# Shaping a minibinder against 8-oxo-dGTP diphosphatase 1

The surface that this binder covers on 8-oxo-dGTP diphosphatase 1 combines loops, strands and helical segments, with tyrosines lying among acidic and basic side chains.

The target sequence is: MILAAGKVCVIHRPDYEDWSLPKGKLDEGESHEDAALREVHEETGLRCTLGAELSPQQYVDRKGRPKTVRWWAMAVVDDEGLTPSDEVDERRWIPVAEAEALLDYEHDRALVREALASADRA

The starting design, a 92-residue minibinder, is: GEEEEAEAEFQAALAWFRRNADAIIQRDINGPPDDDADAKELDRLNETADLTLRRRMRRLGVRPGDFSGFLRALKRGVGADDWLAAYLRRQQ

This is the structural model for those sequences.
Amino acid sequence: MILAAGKVCVIHRPDYEDWSLPKGKLDEGESHEDAALREVHEETGLRCTLGAELSPQQYVDRKGRPKTVRWWAMAVVDDEGLTPSDEVDERRWIPVAEAEALLDYEHDRALVREALASADRA
Amino acid sequence: GEEEEAEAEFQAALAWFRRNADAIIQRDINGPPDDDADAKELDRLNETADLTLRRRMRRLGVRPGDFSGFLRALKRGVGADDWLAAYLRRQQ
Repeated sequence: MILAAGKVCVIHRPDYEDWSLPKGKLDEGESHEDAALREVHEETGLRCTLGAELSPQQYVDRKGRPKTVRWWAMAVVDDEGLTPSDEVDERRWIPVAEAEALLDYEHDRALVREALASADRA
Repeated sequence: GEEEEAEAEFQAALAWFRRNADAIIQRDINGPPDDDADAKELDRLNETADLTLRRRMRRLGVRPGDFSGFLRALKRGVGADDWLAAYLRRQQ
């Protein structure tokens, strides 16, 4: 989850017609941290640093296999610009307080709420 | 015409949701599977039903963030039209 100046970066995926937080799969031999930074850069054009880890996403797939997705708050170091693709065609910076209404998935909305709660205590 | 076909498509998606509610709700919580290599015909049918319902509700003014409430109401047995009427009334 990429945060800057009270806004969160969200991406649009044309195949799913959704707005969601950037995420991706782990490559063989890759740490979760390196995968998160690589996927964020690939999907958004943003170079980031990792901040606090957020609540992991856990579910069981259709075949009963447990799945875990790890999430981090991230800060922007450099913006190389989005190169639109068939996978991601748009990114937006949305005020964090407004992001829940746009995000399609409950876990993404929960991560936004978690980040807001943490920022309020800091 | 187009309206009749769109309504039939929407009703088919509702019927599929009634048979597959838990899987479609999981997709609404967690997003599409990141693992495309394991996509199965059943997963594709769940995706089609999910997209059909989302497109219809979006066109009718339901915000993406509120779609989860629609699915949960459907699982509880609330009619789609009843939920939508209540939702749109609250928007005004």

All structures here are computed, and each effect on binding is a prediction from the modelled interface rather than a measurement. Each trial makes one edit to the current lead, the best binder design so far.

## The end of helix 1 and the turn beyond it

The first trial is D28A. The binder's Asp28 makes a backbone hydrogen bond with the target's Glu106, while their negative charges sit close together. The variant ranks far lower, and the model cannot place it confidently. Alanine could make the same backbone bond, so its side chain may simply be too small for the site.

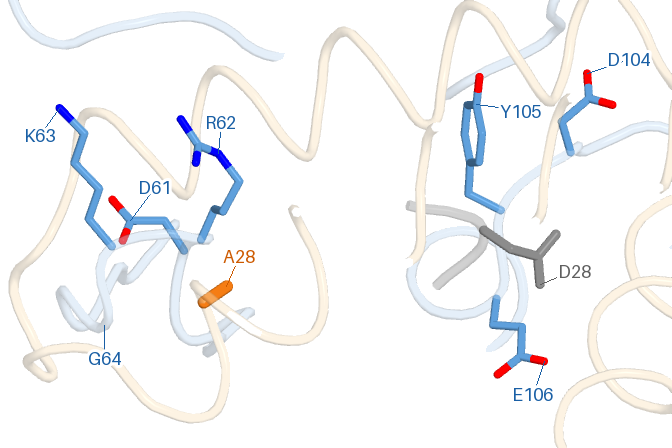
D28A, overlaid on the earlier pose, with the old side chain gray, the new one orange and target residues, including Tyr105 and Glu106, blue. In every panel, a dashed line is a polar contact in that particular model; only those that persist from model to model count as bonds in the text.

G31I replaces a loop glycine that only grazes the target's Tyr105. By the model, binding becomes far less likely. No reliable complex emerges, perhaps because the turn needs glycine's backbone freedom or has little room for a side chain.

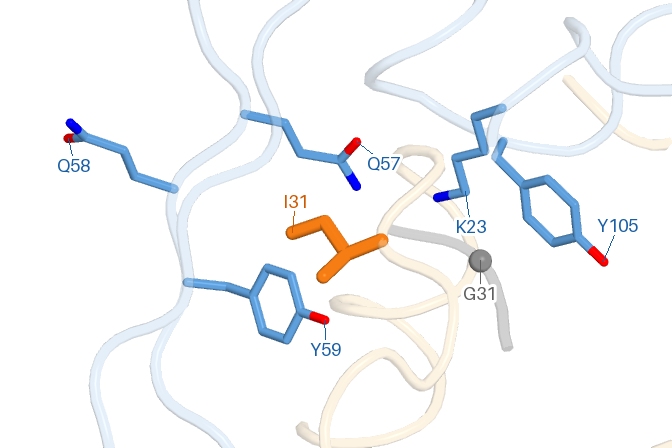
G31I, overlaid on the earlier pose, with the target's Gln57, Tyr59 and Tyr105.

## Helices 2 and 3 and the long loop

R54I changes an arginine in helix 2 that forms a salt bridge with the target's Asp104. The edit is expected to hurt greatly. The binder's placement becomes uncertain, plausibly because isoleucine has neither the charge nor the reach to pair with that aspartate.

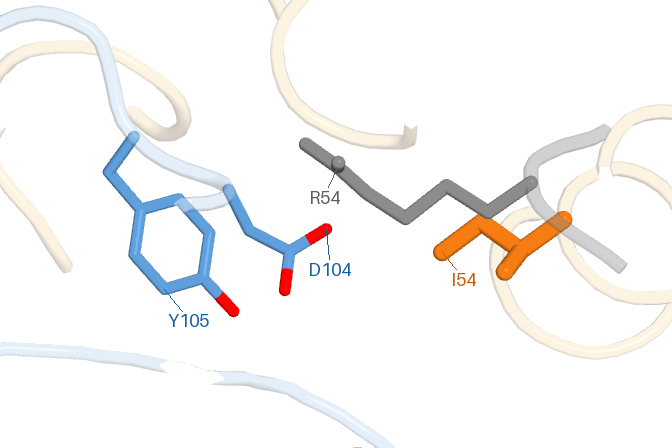
R54I, overlaid on the earlier pose, with the target's Asp104 and Tyr105.

In helix 3, G65P alters a glycine whose backbone hydrogen-bonds to that of the target's Ala101. This design ranks far lower and has no dependable pose. Proline lacks an amide hydrogen and restricts the chain, either of which could spoil such a close approach.

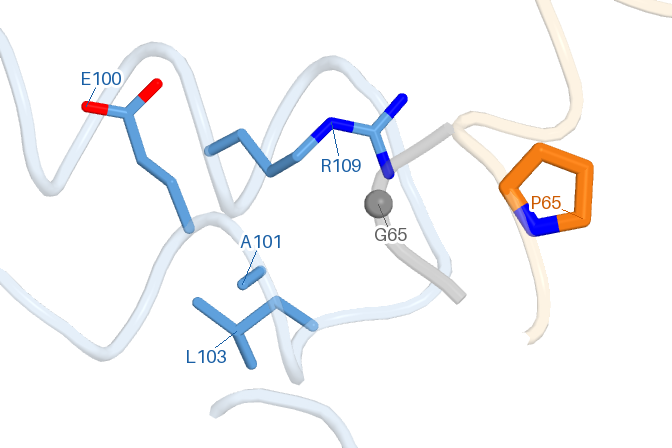
G65P, overlaid on the earlier pose, with the target's Glu100, Ala101 and Leu103.

D38Y puts a ring in the long loop between helices 1 and 2, where Asp38 has no consistent target partner. Binding is predicted to be far less likely, and the starting design remains the current lead. The variant has no trustworthy pose, and the starting contacts do not explain the loss.

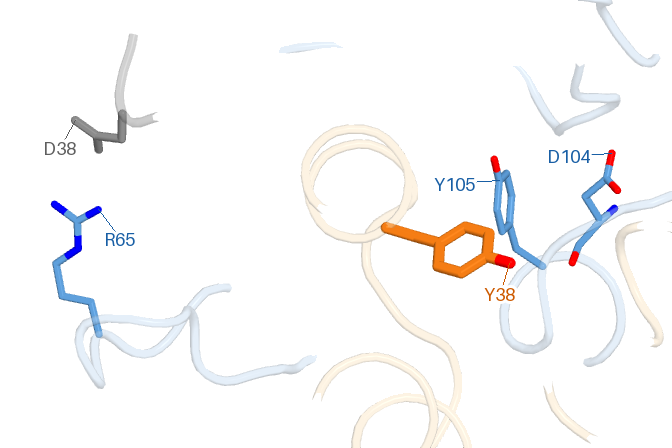
D38Y, overlaid on the earlier pose, with the target's Arg65, Asp104 and Tyr105.

Back in helix 3, S68L replaces a serine that rests against the target's Glu106 and hydrogen-bonds to both it and Arg109. The variant ranks higher and becomes the current lead. Leu68 still packs against Glu106 without those bonds, while that glutamate loses its salt bridge to the binder's Arg72 and its closeness to the binder's Asp28. Broader nonpolar packing and reduced repulsion may outweigh the lost polar contacts.

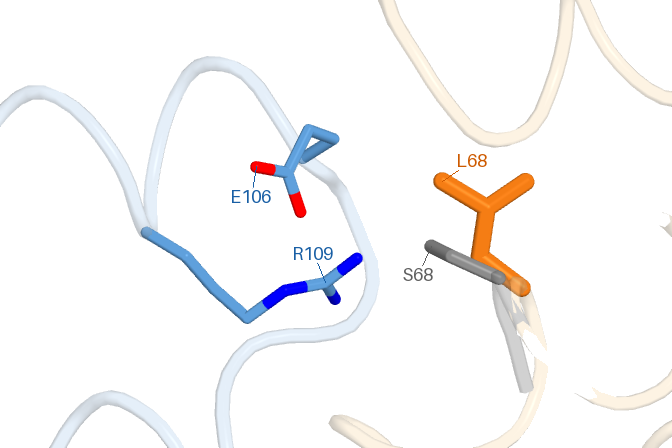
S68L with the target's Glu106 and Arg109.

## Around the start of helix 2

K40D reverses the charge of a loop lysine that has no lasting contact with the target. The design ranks far higher, so this edit is carried forward with S68L. Asp40 forms salt bridges with the target's Arg62 and Lys63, suggesting that an acid suits a patch that would repel lysine. The binder's Ala23, Gln26 and Asp38 also gain contacts, with the target's Arg62, Tyr59 and Lys63 respectively.

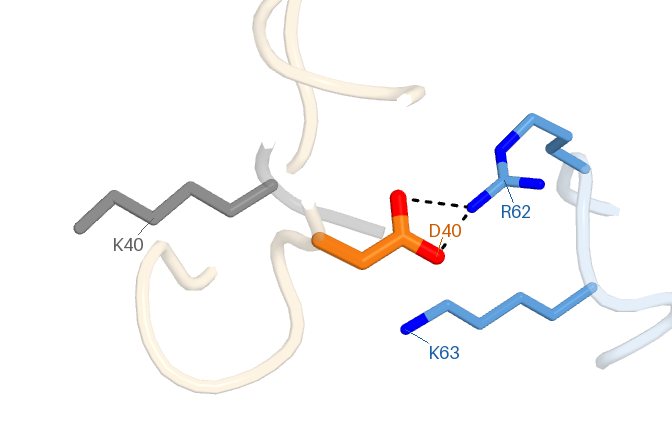
K40D with the target's Arg62 and Lys63.

L42D adds another acid nearby, replacing a leucine that lies against the target's Arg62. The ranking hardly moves, and the edit is not kept. Asp42 makes a salt bridge with the same arginine, apparently an even trade for the packing.

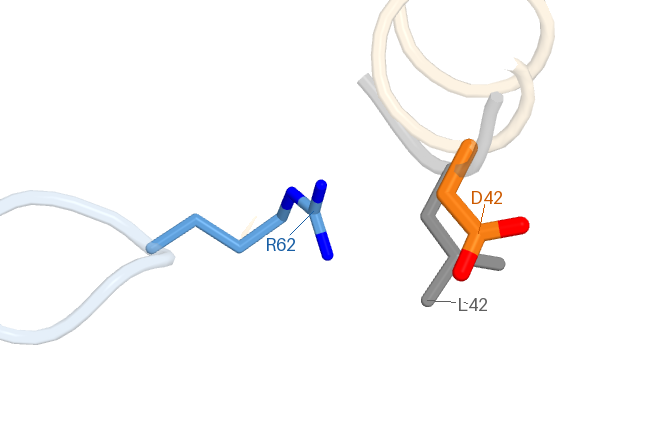
L42D with the target's Arg62.

## Along helices 1 and 2

N30G removes the side chain of Asn30, which packs against the target's Tyr59 and hydrogen-bonds to its Gln57, as the asparagine's backbone also does. The model finds this variant far less likely to bind. Only the backbone bond survives, and the contacts recently gained by the binder's Ala23, Gln26 and Asp38 disappear. A side chain here probably helps seat the surrounding region.

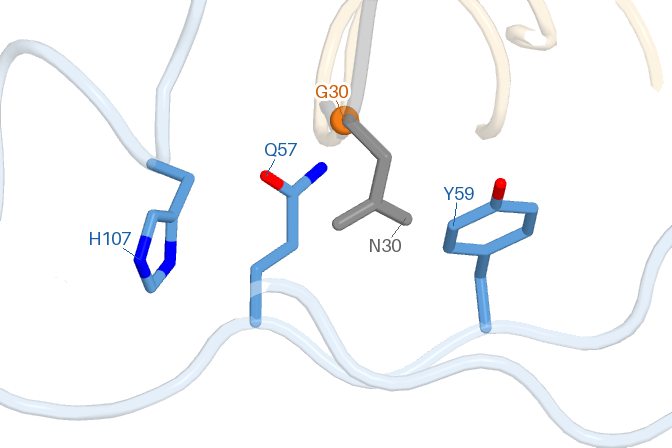
N30G with the target's Gln57, Tyr59 and His107.

R58K shortens a helix 2 arginine that, in the current lead, just brushes the target's Asp104. Little change is expected, and arginine stays. Lys58 forms a salt bridge with Asp104 and a hydrogen bond to the backbone of the target's Glu17. These gains may be offset as the binder's Arg55 stops packing against Glu17 and its Gly65 loses the bond to the target's Ala101.

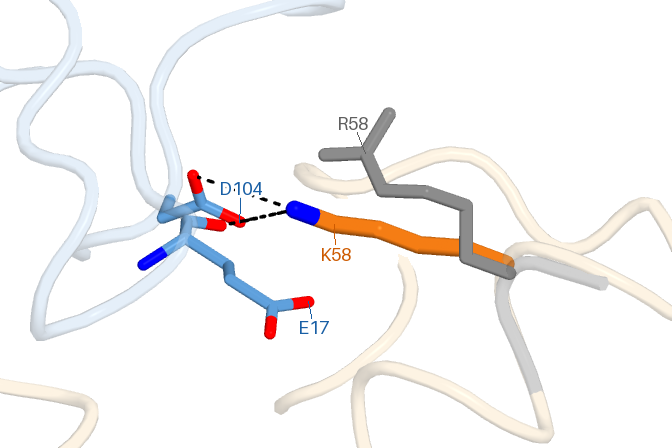
R58K with the target's Glu17 and Asp104.

N30Y returns to the asparagine that touches the target's Gln57 and Tyr59. It ranks about level with the current lead and is not adopted. Tyr30 packs against both residues, and its backbone bonds to the target's Lys23 and Gln57. Packing seems able to replace the side-chain hydrogen bond, whereas glycine supplies neither.

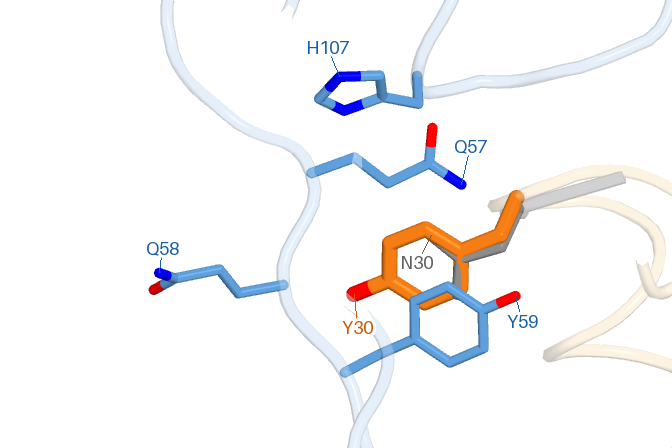
N30Y with the target's Gln57, Gln58, Tyr59 and His107.

Next door, I29Y enlarges an isoleucine that leans on the target's Glu106 and makes backbone bonds with it and His107. This edit is expected to hurt. Tyr29 keeps those contacts and adds packing against His107, but the binder's Asp28 loses its backbone bond to Glu106. The ring may nudge the neighboring backbone out of alignment.

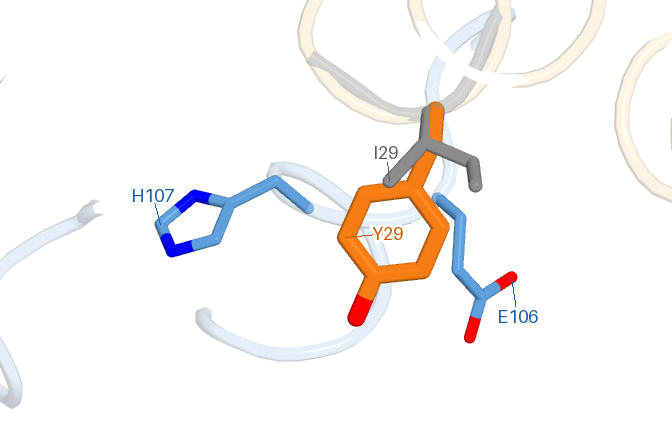
I29Y with the target's Glu106 and His107.

## The long loop and its flanking helices

G31M tries a flexible, unbranched side chain in place of the glycine that skims the target's Tyr105. The variant ranks far lower, with no convincing bound arrangement. Since methionine fares like isoleucine, branching alone is unlikely to be the problem, and limited space or backbone geometry is the likelier cause.

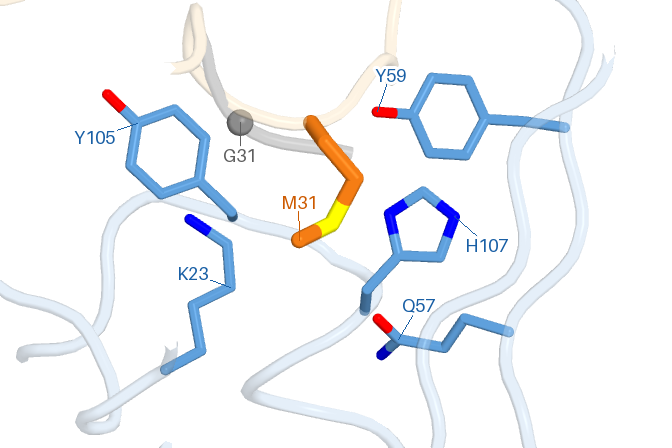
G31M, overlaid on the earlier pose, with the target's Tyr59, Tyr105 and His107.

D40F swaps out the aspartate paired with the target's Arg62 and Lys63. By the model, binding is less likely. Phe40 packs against Lys63, but both salt bridges go, along with supporting contacts from the binder's Ala23, Gln26 and Asp38. Together with the lysine comparison, this points to a preference for negative charge.

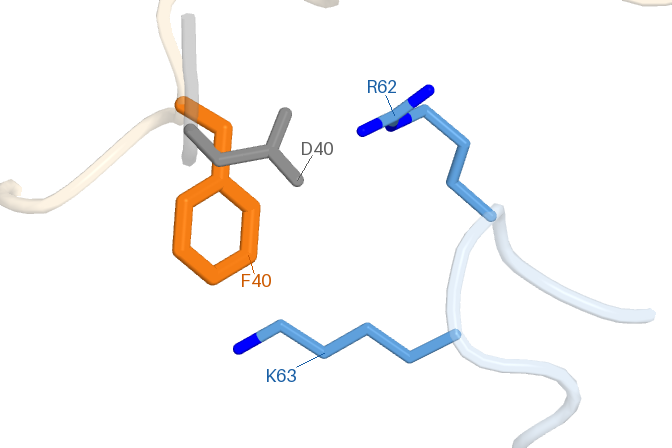
D40F with the target's Arg62 and Lys63.

E47R reverses a charge in helix 2, where Glu47 lies against the target's Tyr16. The prediction is essentially unchanged, so glutamate remains. Arg47 keeps that packing and bonds to the backbone of the target's Asp15. Elsewhere, the binder's Asp36 gains a contact while its Ile29, Asp38 and Gly65 each lose one. Packing may matter more here than the sign of the charge.

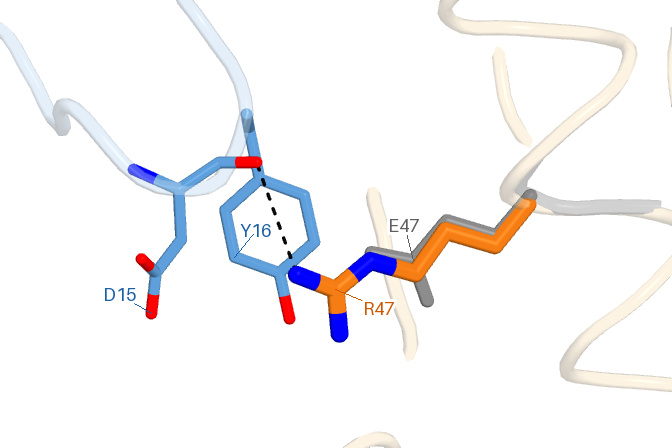
E47R with the target's Asp15 and Tyr16.

In helix 1, A23E lengthens an alanine that touches the target's Arg62. It is expected neither to help nor to hurt much, and is set aside. Glu23 packs against the arginine without forming a salt bridge, and the binder's Gly65 loses its backbone bond. Opposite charges may add little unless their geometry lets them pair.

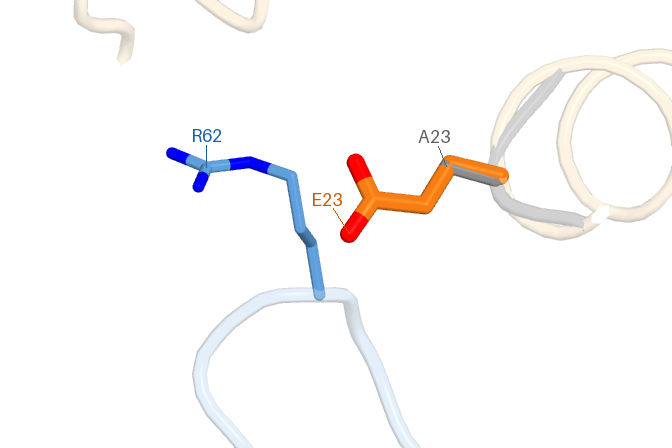
A23E with the target's Arg62.

## Facing the target's Glu106

L68K places a positive charge where leucine packs against the target's Glu106. The design ranks far below the current lead and cannot be positioned reliably. Although lysine could in principle pair with glutamate, this site appears to prefer nonpolar packing, and the target's nearby Arg109 may repel it.

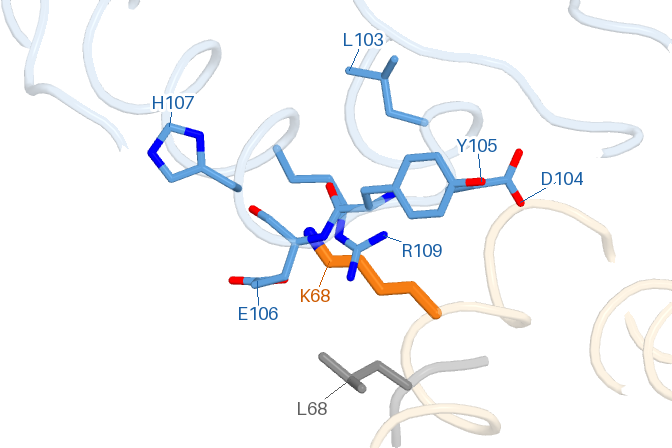
L68K, overlaid on the earlier pose, with the target's Glu106, His107 and Arg109.

D28L revisits the aspartate whose backbone bonds to the target's Glu106. The edit is expected to help and joins the current lead. Leu28 preserves that bond and packs against the target's Tyr105. The binder's Arg63 also meets the target's Ala101, while the binder's Gln26 stops packing against the target's Tyr59. Leucine plausibly reaches a ring that alanine cannot, although alanine was tried in the starting design.

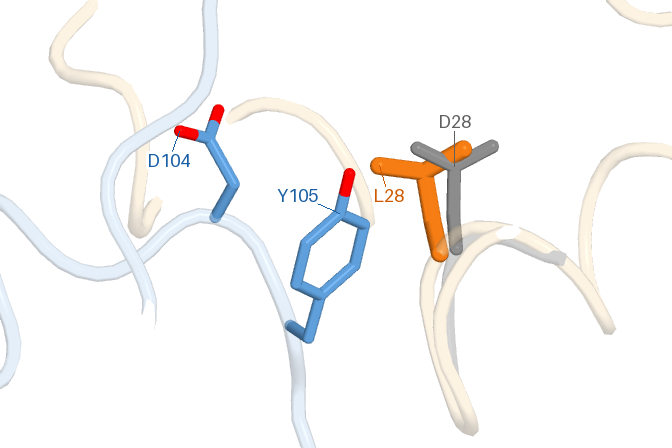
D28L with the target's Asp104 and Tyr105.

## The middle of the long loop

D34E adds one methylene to an aspartate that now only lightly touches the target's Lys67. The variant ranks lower and is not kept. Glu34 forms a salt bridge with the target's Arg13 and packs against its Lys23 and Lys25, while the binder's Arg63 loses its new contact. These changes do not clearly account for the drop.

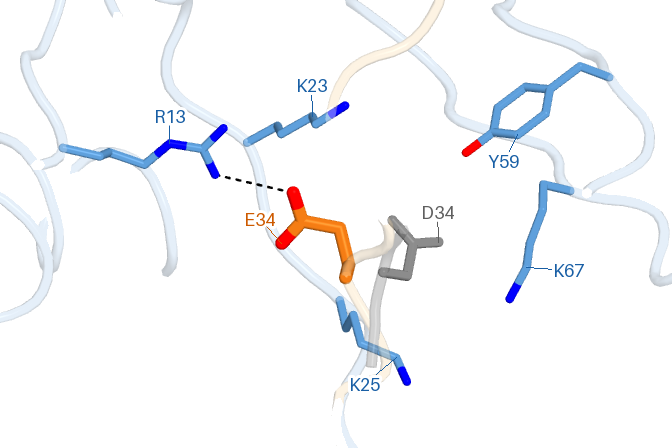
D34E with the target's Arg13, Lys23, Lys25 and Lys67.

## The interface as a whole

The best design carries D28L, K40D and S68L. It ranks far higher than the start, and its interface is predicted with confidence.

Its sequence is: GEEEEAEAEFQAALAWFRRNADAIIQRLINGPPDDDADADELDRLNETADLTLRRRMRRLGVRPGDFLGFLRALKRGVGADDWLAAYLRRQQ

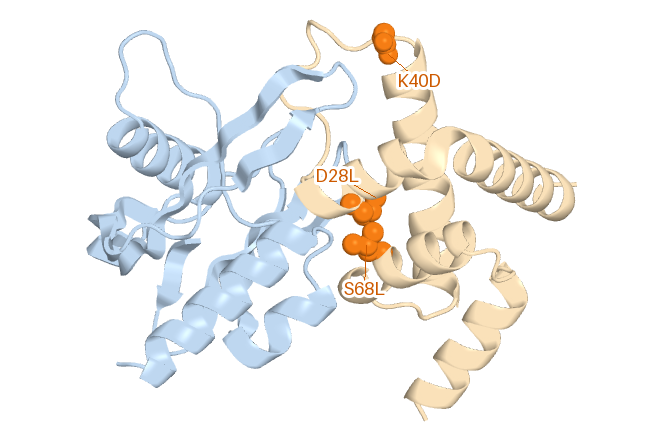
The final complex, with the target pale blue, the binder pale orange and side chains that differ from the start as orange spheres.

The predictions favor a binder whose residues 28 and 29 make backbone bonds with the target's Glu106 and His107. Leucine suits position 28, isoleucine is preferred to tyrosine at 29, and position 30 needs a side chain, asparagine or tyrosine, that engages the target's Gln57 and Tyr59. Around this center, they favor an acid at binder position 40 facing the target's Arg62 and Lys63, arginine at 54 facing its Asp104, and leucine at 68 against its Glu106. Binder positions 23, 42, 47 and 58 tolerate the alternatives tried, without predicted gain.

On the binder, the predictions argue against bulk at Gly31, proline at Gly65, lysine at 40 or 68, and cutting back the side chains at 28 or 30. They also prefer aspartate to glutamate at 34 and to tyrosine at 38, for reasons the contacts leave open.